Designing a minibinder against a DUF1499 protein

A phenylalanine sits on a loop of the target, just after a proline and a leucine, and offers its aromatic ring to a binder. Nearby lie a second loop bearing another leucine and a helix carrying an arginine and a lysine. The target is a DUF1499 domain-containing protein from Rhodohalobacter sp., and the binder is a helical minibinder of 80 residues. Every structure and binding outcome here is a computed prediction, and none comes from an experiment.

Target sequence: MAVYFPLQGSQTSDIPSNPQMHPDIEECPDSPNCIVVSKRFETEADQLYEFLEKAIADLNPHESEADLSELKIKSVFKIPLFGFKDDVLAIVEADGANSVVHIKSSSRVGYSDLGVNRRRVKKIFRKLESYLIVLNNSD

Starting binder: QPRKLSKAEQKKAAKYKKLMKKAYKNRKDESFKEEMAEIVKEFSKNPEIVFHVLANSDDPKLKDFFHLLIDYLEENEAQQ

Predicted complex (target, then binder):
């Protein structure tokens, strides 16, 4: 199940209920082991990308590859004990003076992930939100 | 379709389910990390049975335990 957040320019408070997906992210199949979430943040894209790199690194991925020119991060998470691999694709795009991050997290095999992909995405967003609070309080 | 567990595997699955419920109940105790270390040693012997118990349970406490287990394991890998 995918959770969408509004994708709009910084000059409007009207936020659509179904934001457009990033063209480089395929929709999830109808499977609980795949999630796509987009969320808008009130910071510029380069700053959000820096926070995103830190948030993902703090989760200790098995592999991670950053592409600064595309504001993309591809990571593989290996579930300890069980050895399952989950793929994360995260992309930041500018929205005027603000930015949007799109995150897809999905398991390579199986049907049920016991909520691991949703939990991972929630952890990433909580870290991003906390970094923004610190940034806004740094004056 | 989940495979059928042998009688020996059913006994071990019942033991593992009890360990999961106890650890979840005690998750806020100061001894939780020590309890989890012992549980991980036991679960590492039969990870297939661990996943079978978790995947075939409708008990939300076992799903929550799974997340605690993953968090514990990830924290200990990050310390290495």
């Amino acid at each position: 199940m995918a959770v969408y957040f509004p994708l709009q320019g910084s000059q409007t408070s009207d936020i659509p209920s179904n934001p457009q997906m990033h063209p480089d992210i395929e929709e999830c199949p109808d499977s609980p082991n795949c999630i796509v979430v987009s969320k808008r943040f009130e910071t510029e894209a380069d700053q959000l990308y820096e926070f995103l790199e830190k948030a993902i690194a703090d989760l200790n991925p098995h592999e991670s590859e950053a592409d600064l020119s595309e504001l993309k991060i591809k990571s593989v998470f290996k579930i300890p004990l069980f050895g399952f691999k989950d793929d994360v694709l995260a992309i930041v795009e500018a929205d005027g003076a603000n930015s949007v991050v799109h995150i897809k997290s999905s398991s390579r095999v199986g049907y049920s992930d016991l909520g691991v992909n949703r939990r991972r995405v929630k952890k990433i967003f909580r870290k991003l939100e906390s970094y923004l609070i610190v940034l806004n309080n740094s004056d | 379709q989940p495979r059928k567990l042998s009688k020996a595997e059913q006994k071990k699955a019942a033991k593992y389910k009890k360990l999961m419920k106890k650890a979840y109940k005690n998750r806020k105790d100061e001894s939780f990390k020590e309890e989890m270390a012992e549980i991980v040693k036991e679960f590492s012997k039969n990870p297939e049975i661990v996943f079978h118990v978790l995947a075939n349970s409708d008990d939300p406490k076992l799903k929550d335990f799974f997340h605690l287990l993953i968090d514990y394991l990830e924290e200990n890998e990050a310390q290495q």

At the start, the binder's third helix lays Pro47, Val50, Phe51 and Leu54 across a hydrophobic patch formed by target Leu81, Phe82, Phe84 and Leu114. From its fourth helix, Phe66, Leu69 and Ile70 gather around target Phe82, and Leu73 meets target Pro80 and Leu81. Binder His67 hydrogen bonds to the backbone of target Leu114, while binder Asp71 and Glu74 face the positive charges of target Arg119 and Lys123. Each mutant is made from the best design so far, the incumbent, and judged against it.

Problem: What happens on changing aspartate 71 to asparagine in the binder's fourth helix?

Solution: Predicted affinity holds about level, and the incumbent stays. Asp71 forms salt bridges with target Arg119 and Lys123, whereas the neutral amide only hydrogen bonds to Arg119. Binder Glu74 picks up a salt bridge to that arginine, which may offset the missing charge.

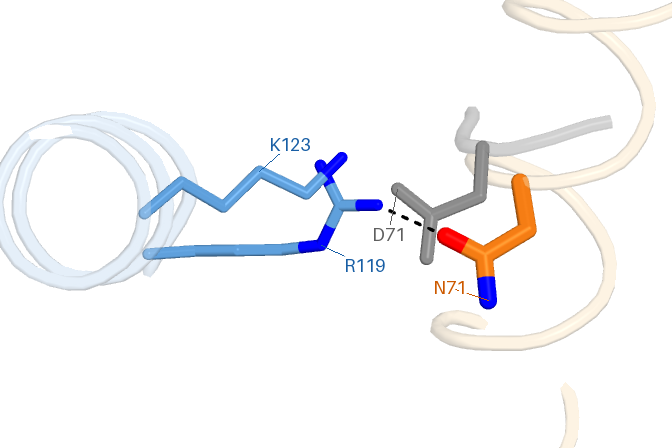
Aspartate 71 to asparagine beside target Arg119 and Lys123, with the old side chain gray, the new one orange and target residues blue. In every panel, a dashed line is a polar contact in that particular model; a bond that most other predictions lack is treated as absent in the text.

Problem: How does the fourth helix take histidine 67 to glutamine together with leucine 73 to glycine?

Solution: This mutant is predicted to bind more weakly and is set aside. Gln67 stays against target Arg119 but lacks the hydrogen bond to the Leu114 backbone. Where Leu73 covers target Pro80 and Leu81, glycine hardly reaches the proline, and the whole binder shifts. Either substitution could be responsible.

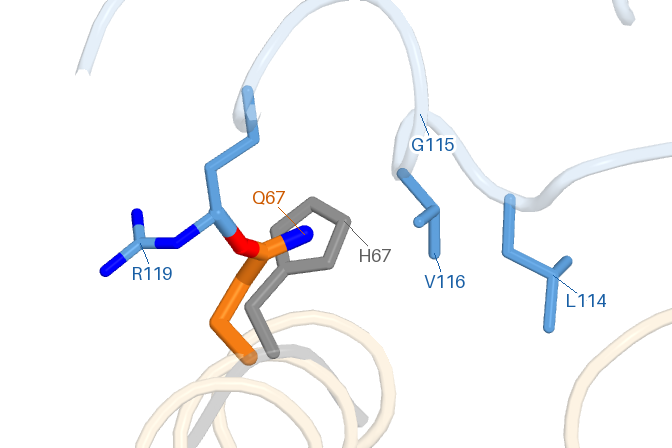
Histidine 67 to glutamine, with target Leu114, Gly115, Val116 and Arg119.

Problem: What about histidine 67 to glutamine alone?

Solution: The substitution is predicted to be harmless, but brings no gain and is not kept. Glutamine trades the backbone hydrogen bond at target Leu114 for one to Arg119. This points to Gly73 as the likely liability in the previous mutant, since glycine removes a hydrophobic side chain and also tends to loosen a helix.

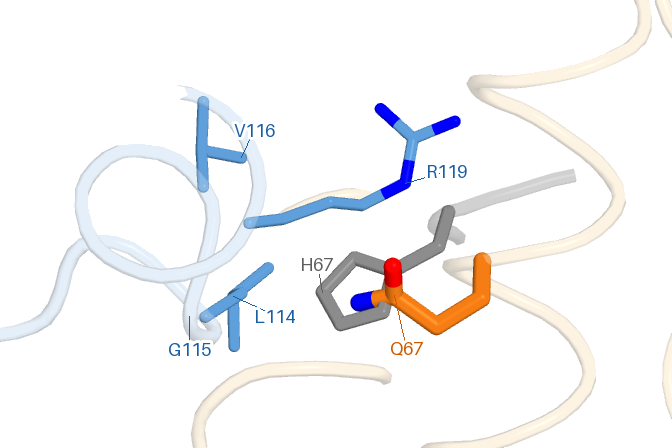
Histidine 67 to glutamine, near target Leu114 and Arg119.

Problem: Suppose we change phenylalanine 43 to valine in the second helix and lysine 63 to leucine in the fourth?

Solution: The modelled interaction is about as strong as before, so neither is carried forward. Position 43 only grazes target Leu81 with either side chain. Leu63 settles against target Leu114, which the lysine merely brushes, but elsewhere contacts are both gained and lost.

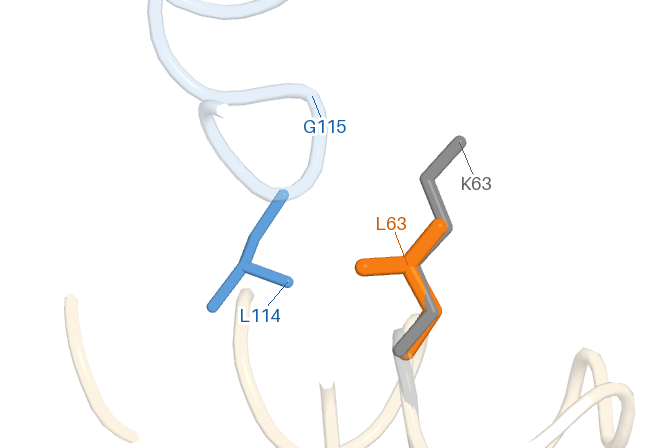
Lysine 63 to leucine, with target Leu114 and Gly115.

Problem: What follows from phenylalanine 51 to tryptophan in the third helix?

Solution: Predicted affinity increases, and this mutant becomes the incumbent. Trp51 keeps the contacts with target Phe82, Phe84 and Leu114 and extends to Asp113. The larger ring system probably spans the space between the two target loops more fully, and the gain comes even though binder His67 loses its backbone hydrogen bond.

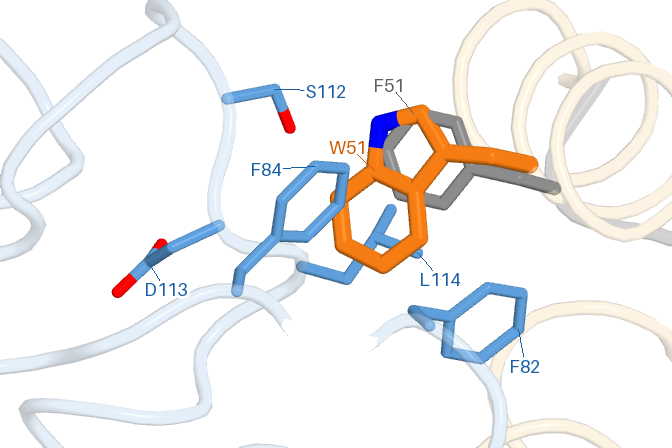
Phenylalanine 51 to tryptophan, among target Phe82, Phe84, Ser112, Asp113 and Leu114.

Problem: How does leucine 73 to valine fare in the fourth helix?

Solution: It comes out behind in the prediction, and leucine stays. Valine still meets target Pro80 but falls short of Leu81, and binder Glu77 loses touch with Pro80. Taken with the glycine mutant, this suggests that the position needs leucine's length, and perhaps its greater ease in a helix.

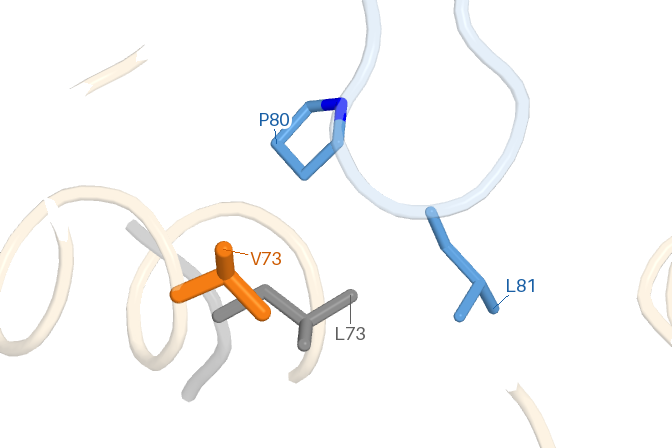
Leucine 73 to valine, beside target Pro80 and Leu81.

Problem: What comes of proline 47 to tyrosine in the third helix, paired with lysine 63 to isoleucine in the fourth?

Solution: The prediction is essentially a draw, and the incumbent stands. Tyr47 rests on target Leu81 and Phe82, which the incumbent's proline only skims, and Ile63 just reaches target Leu114, where lysine has no steady contact. Binder Leu73 loses Leu81, however, so the coverage may simply be redistributed.

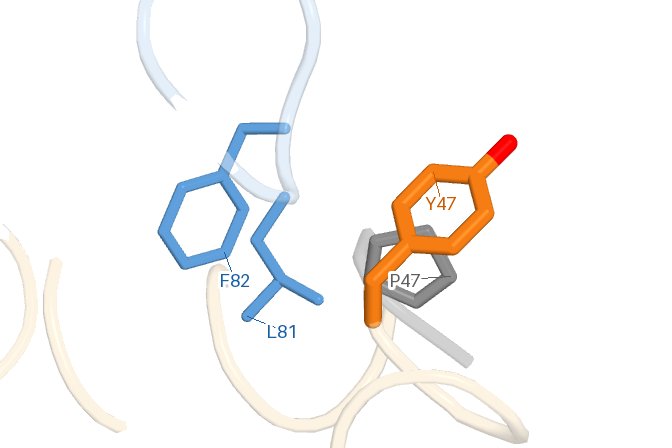
Proline 47 to tyrosine, with target Leu81 and Phe82.

Problem: What is the effect of phenylalanine 66 to threonine in the fourth helix?

Solution: The modelled interaction gets weaker, and the mutant is dropped. Phe66 touches target Phe82, Leu114 and Val116, while threonine retains only Leu114. A small, partly polar side chain seems unable to link these hydrophobic groups as the ring does.

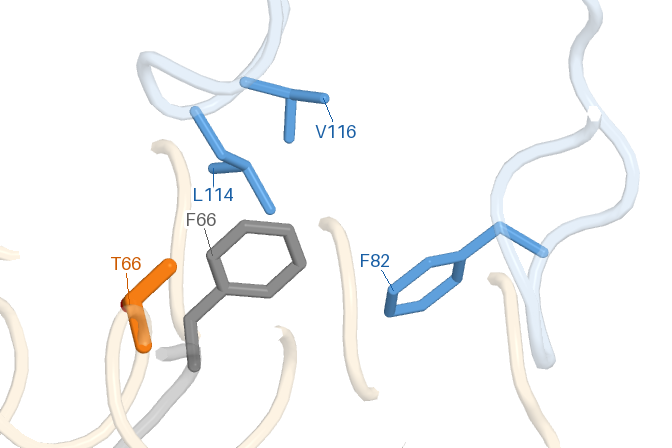
Phenylalanine 66 to threonine, facing target Phe82, Leu114 and Val116.

Problem: And at the same position, phenylalanine 66 to glutamate?

Solution: This is predicted to be harmful too, so Phe66 remains. Glutamate likewise keeps only target Leu114, the binder moves on the site, and its His67 parts from target Arg119. A carboxylate is costly to shield from water and presumably suits this greasy surface poorly.

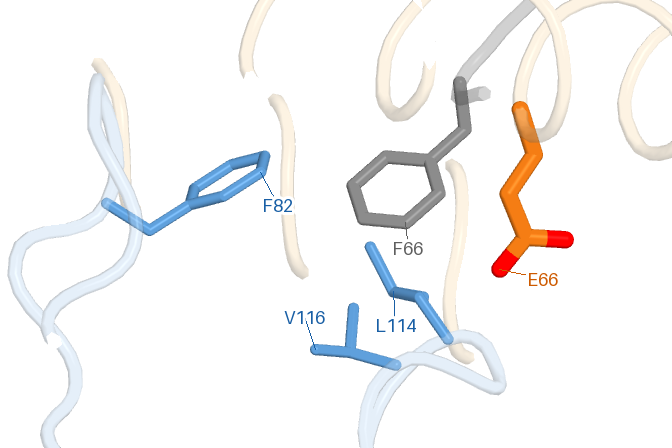
Phenylalanine 66 to glutamate, with target Phe82, Leu114 and Val116.

Problem: One residue along the helix, what does histidine 67 to phenylalanine do?

Solution: The mutant is predicted to bind more tightly and takes over as the incumbent, carrying Trp51 with it. In the outgoing design, His67 leans only on target Arg119. Phe67 also lies against Gly115 and Val116, and binder Ile70 gains target Pro80. Glycine leaves the backbone exposed and arginine has a long hydrocarbon stem, which plausibly makes a good seat for a flat nonpolar ring.

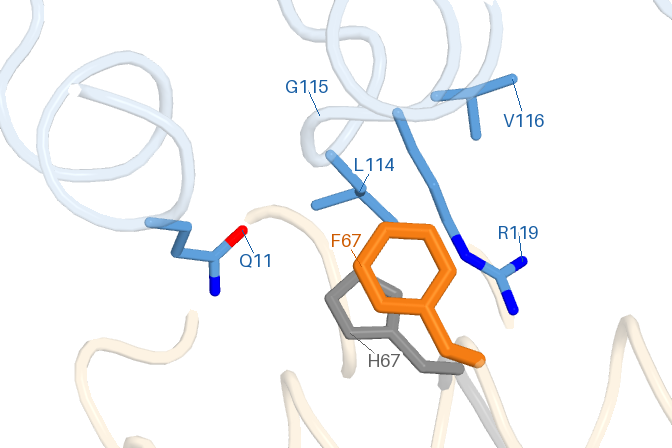
Histidine 67 to phenylalanine, among target Gln11, Leu114, Gly115, Val116 and Arg119.

Problem: Where does alanine 55 to tryptophan, in the third helix, leave us?

Solution: Predicted affinity decreases, and alanine is retained. Ala55 has only a glancing contact with target Leu114, and tryptophan reaches Ser112 instead. Meanwhile binder Trp51 loses target Asp113 and binder Leu69 loses target Phe82, so the added bulk may disturb the fit of other side chains.

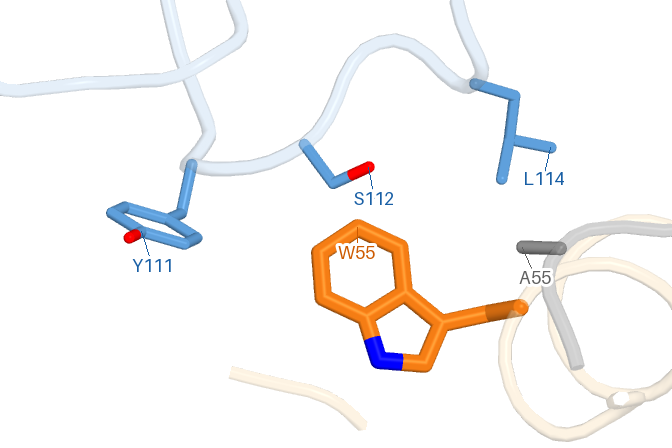
Alanine 55 to tryptophan, near target Tyr111, Ser112 and Leu114.

Problem: With Phe67 in the binder, what happens on returning tryptophan 51 to phenylalanine?

Solution: The mutant comes out far behind in the prediction, and Trp51 stays. The smaller ring holds target Phe82, Phe84 and Leu114 but gives up Asp113, and binder Ile70 loses target Phe82. The direction agrees with the earlier comparison, though these modest contact changes do not fully explain the size of the drop.

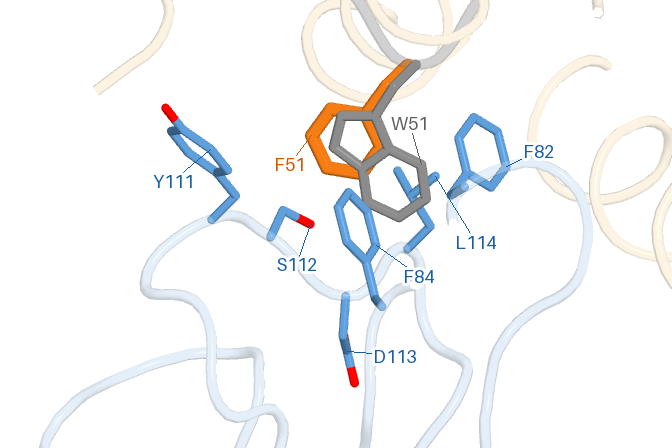
Tryptophan 51 to phenylalanine, with target Phe82, Phe84 and Tyr111 through Leu114.

Problem: What should we expect from proline 2 to leucine, in the binder's opening loop, with isoleucine 70 to leucine in the fourth helix?

Solution: The modelled interaction gets stronger, and both substitutions pass into the new incumbent. Position 2 has no lasting target contact either way. Ile70 touches target Pro80 and Phe82, whereas Leu70 touches Pro80 and Arg119. Binder Glu74 gains a salt bridge to that arginine, though binder Phe67 loses target Val116. Location makes Leu70 the likelier cause, but the pair does not separate the two effects.

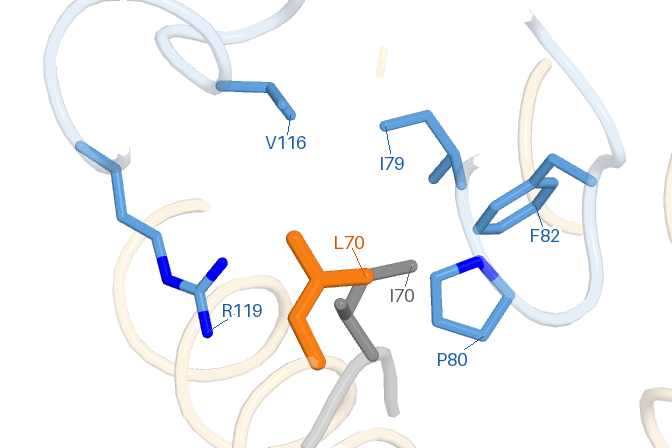
Isoleucine 70 to leucine, among target Ile79, Pro80, Phe82, Val116 and Arg119.

Problem: How does the fourth helix respond to aspartate 71 to methionine?

Solution: The binder is predicted to bind more weakly, so aspartate is kept. The salt bridges to target Arg119 and Lys123 give way to a faint touch on Arg119. Since asparagine is tolerated in the starting design, the need may be for a polar partner to these basic residues, whether charged or not.

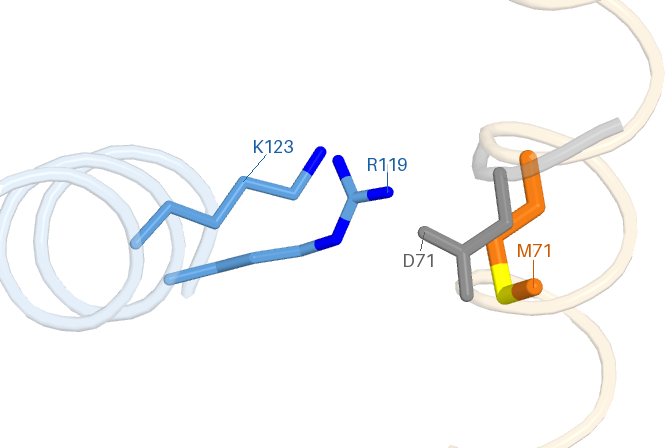
Aspartate 71 to methionine, beside target Arg119 and Lys123.

Problem: What if tryptophan 51 to phenylalanine and leucine 70 to isoleucine restore both starting residues at once?

Solution: Predicted affinity decreases sharply, and the incumbent is unchanged. Phe51 loses target Asp113, although it picks up Ser112. Ile70 only skims target Ile79, Pro80 and Arg119, and binder Glu74 loses its salt bridge to Arg119. Reverting position 51 alone is already very costly in the preceding incumbent, so the share due to position 70 is uncertain.

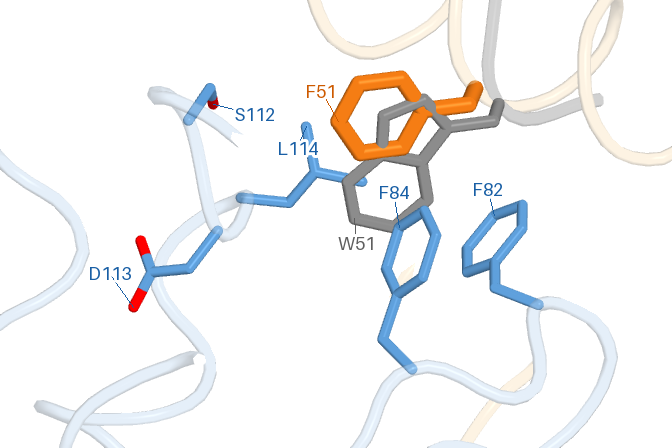
Tryptophan 51 to phenylalanine, against target Phe82, Phe84, Ser112, Asp113 and Leu114.

Problem: What does asparagine 56 to serine do in the third helix?

Solution: It is predicted to be neutral and is not adopted. Neither side chain has a steady contact with the target, which is probably why exchanging one small polar group for another matters little.

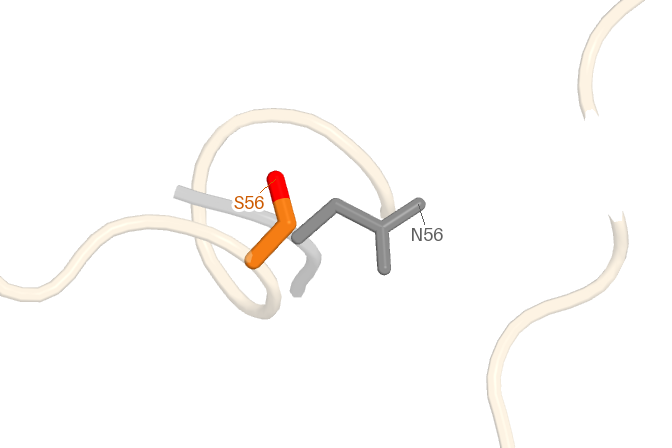
Asparagine 56 to serine, with no target residue close enough to draw.

Problem: How do leucine 19 to isoleucine in the first helix and methionine 36 to leucine in the second fare together?

Solution: Predicted binding scarcely moves, and the incumbent remains. Both positions stay hydrophobic and out of steady contact with the target. Binder Leu54 regains target Leu114, without evident benefit.

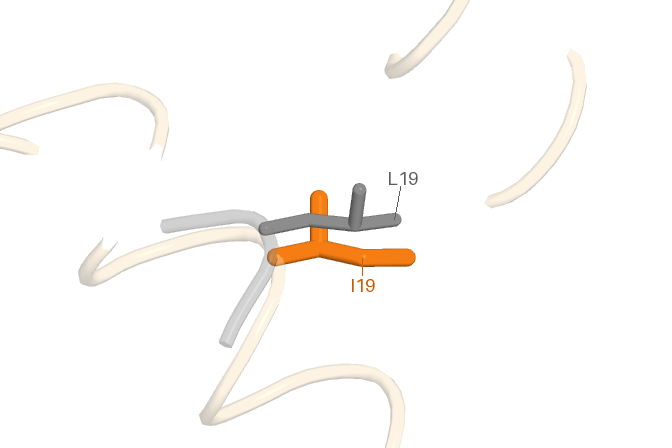
Leucine 19 to isoleucine, with no target residue near enough to show.

The best design overall carries proline 2 to leucine, phenylalanine 51 to tryptophan, histidine 67 to phenylalanine and isoleucine 70 to leucine. It comes out far ahead of the start in the prediction, and its interface is modelled with confidence.

Final binder: QLRKLSKAEQKKAAKYKKLMKKAYKNRKDESFKEEMAEIVKEFSKNPEIVWHVLANSDDPKLKDFFFLLLDYLEENEAQQ

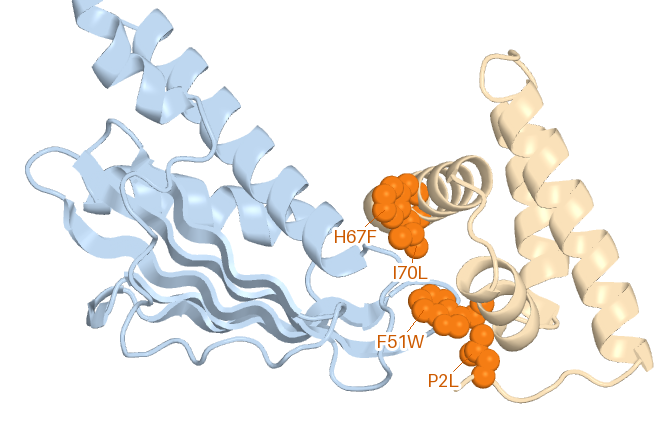
The whole final complex, with the target pale blue, the binder pale orange and the side chains that differ from the start as orange spheres.

What, then, does this target want? The predictions favor an aromatic core on the binder: tryptophan at 51 across target Phe82, Phe84, Asp113 and Leu114, phenylalanine at 66 against target Phe82, Leu114 and Val116, and phenylalanine at 67 over target Gly115 and Arg119. Beside it they favor leucine at 73 on target Pro80 and Leu81 and, less certainly, leucine at 70 between target Pro80 and Arg119. Binder Pro47 and Val50 complete the hydrophobic cover. Target Arg119 and Lys123 are best met with polar partners, supplied here by binder Asp71 and Glu74.

The predictions argue against shrinking binder positions 51 or 73, placing a small polar or charged residue at 66, making 71 hydrophobic, or crowding 55 with a large ring. Added contacts at 47 and 63, and conservative substitutions away from the interface, bring no clear predicted gain.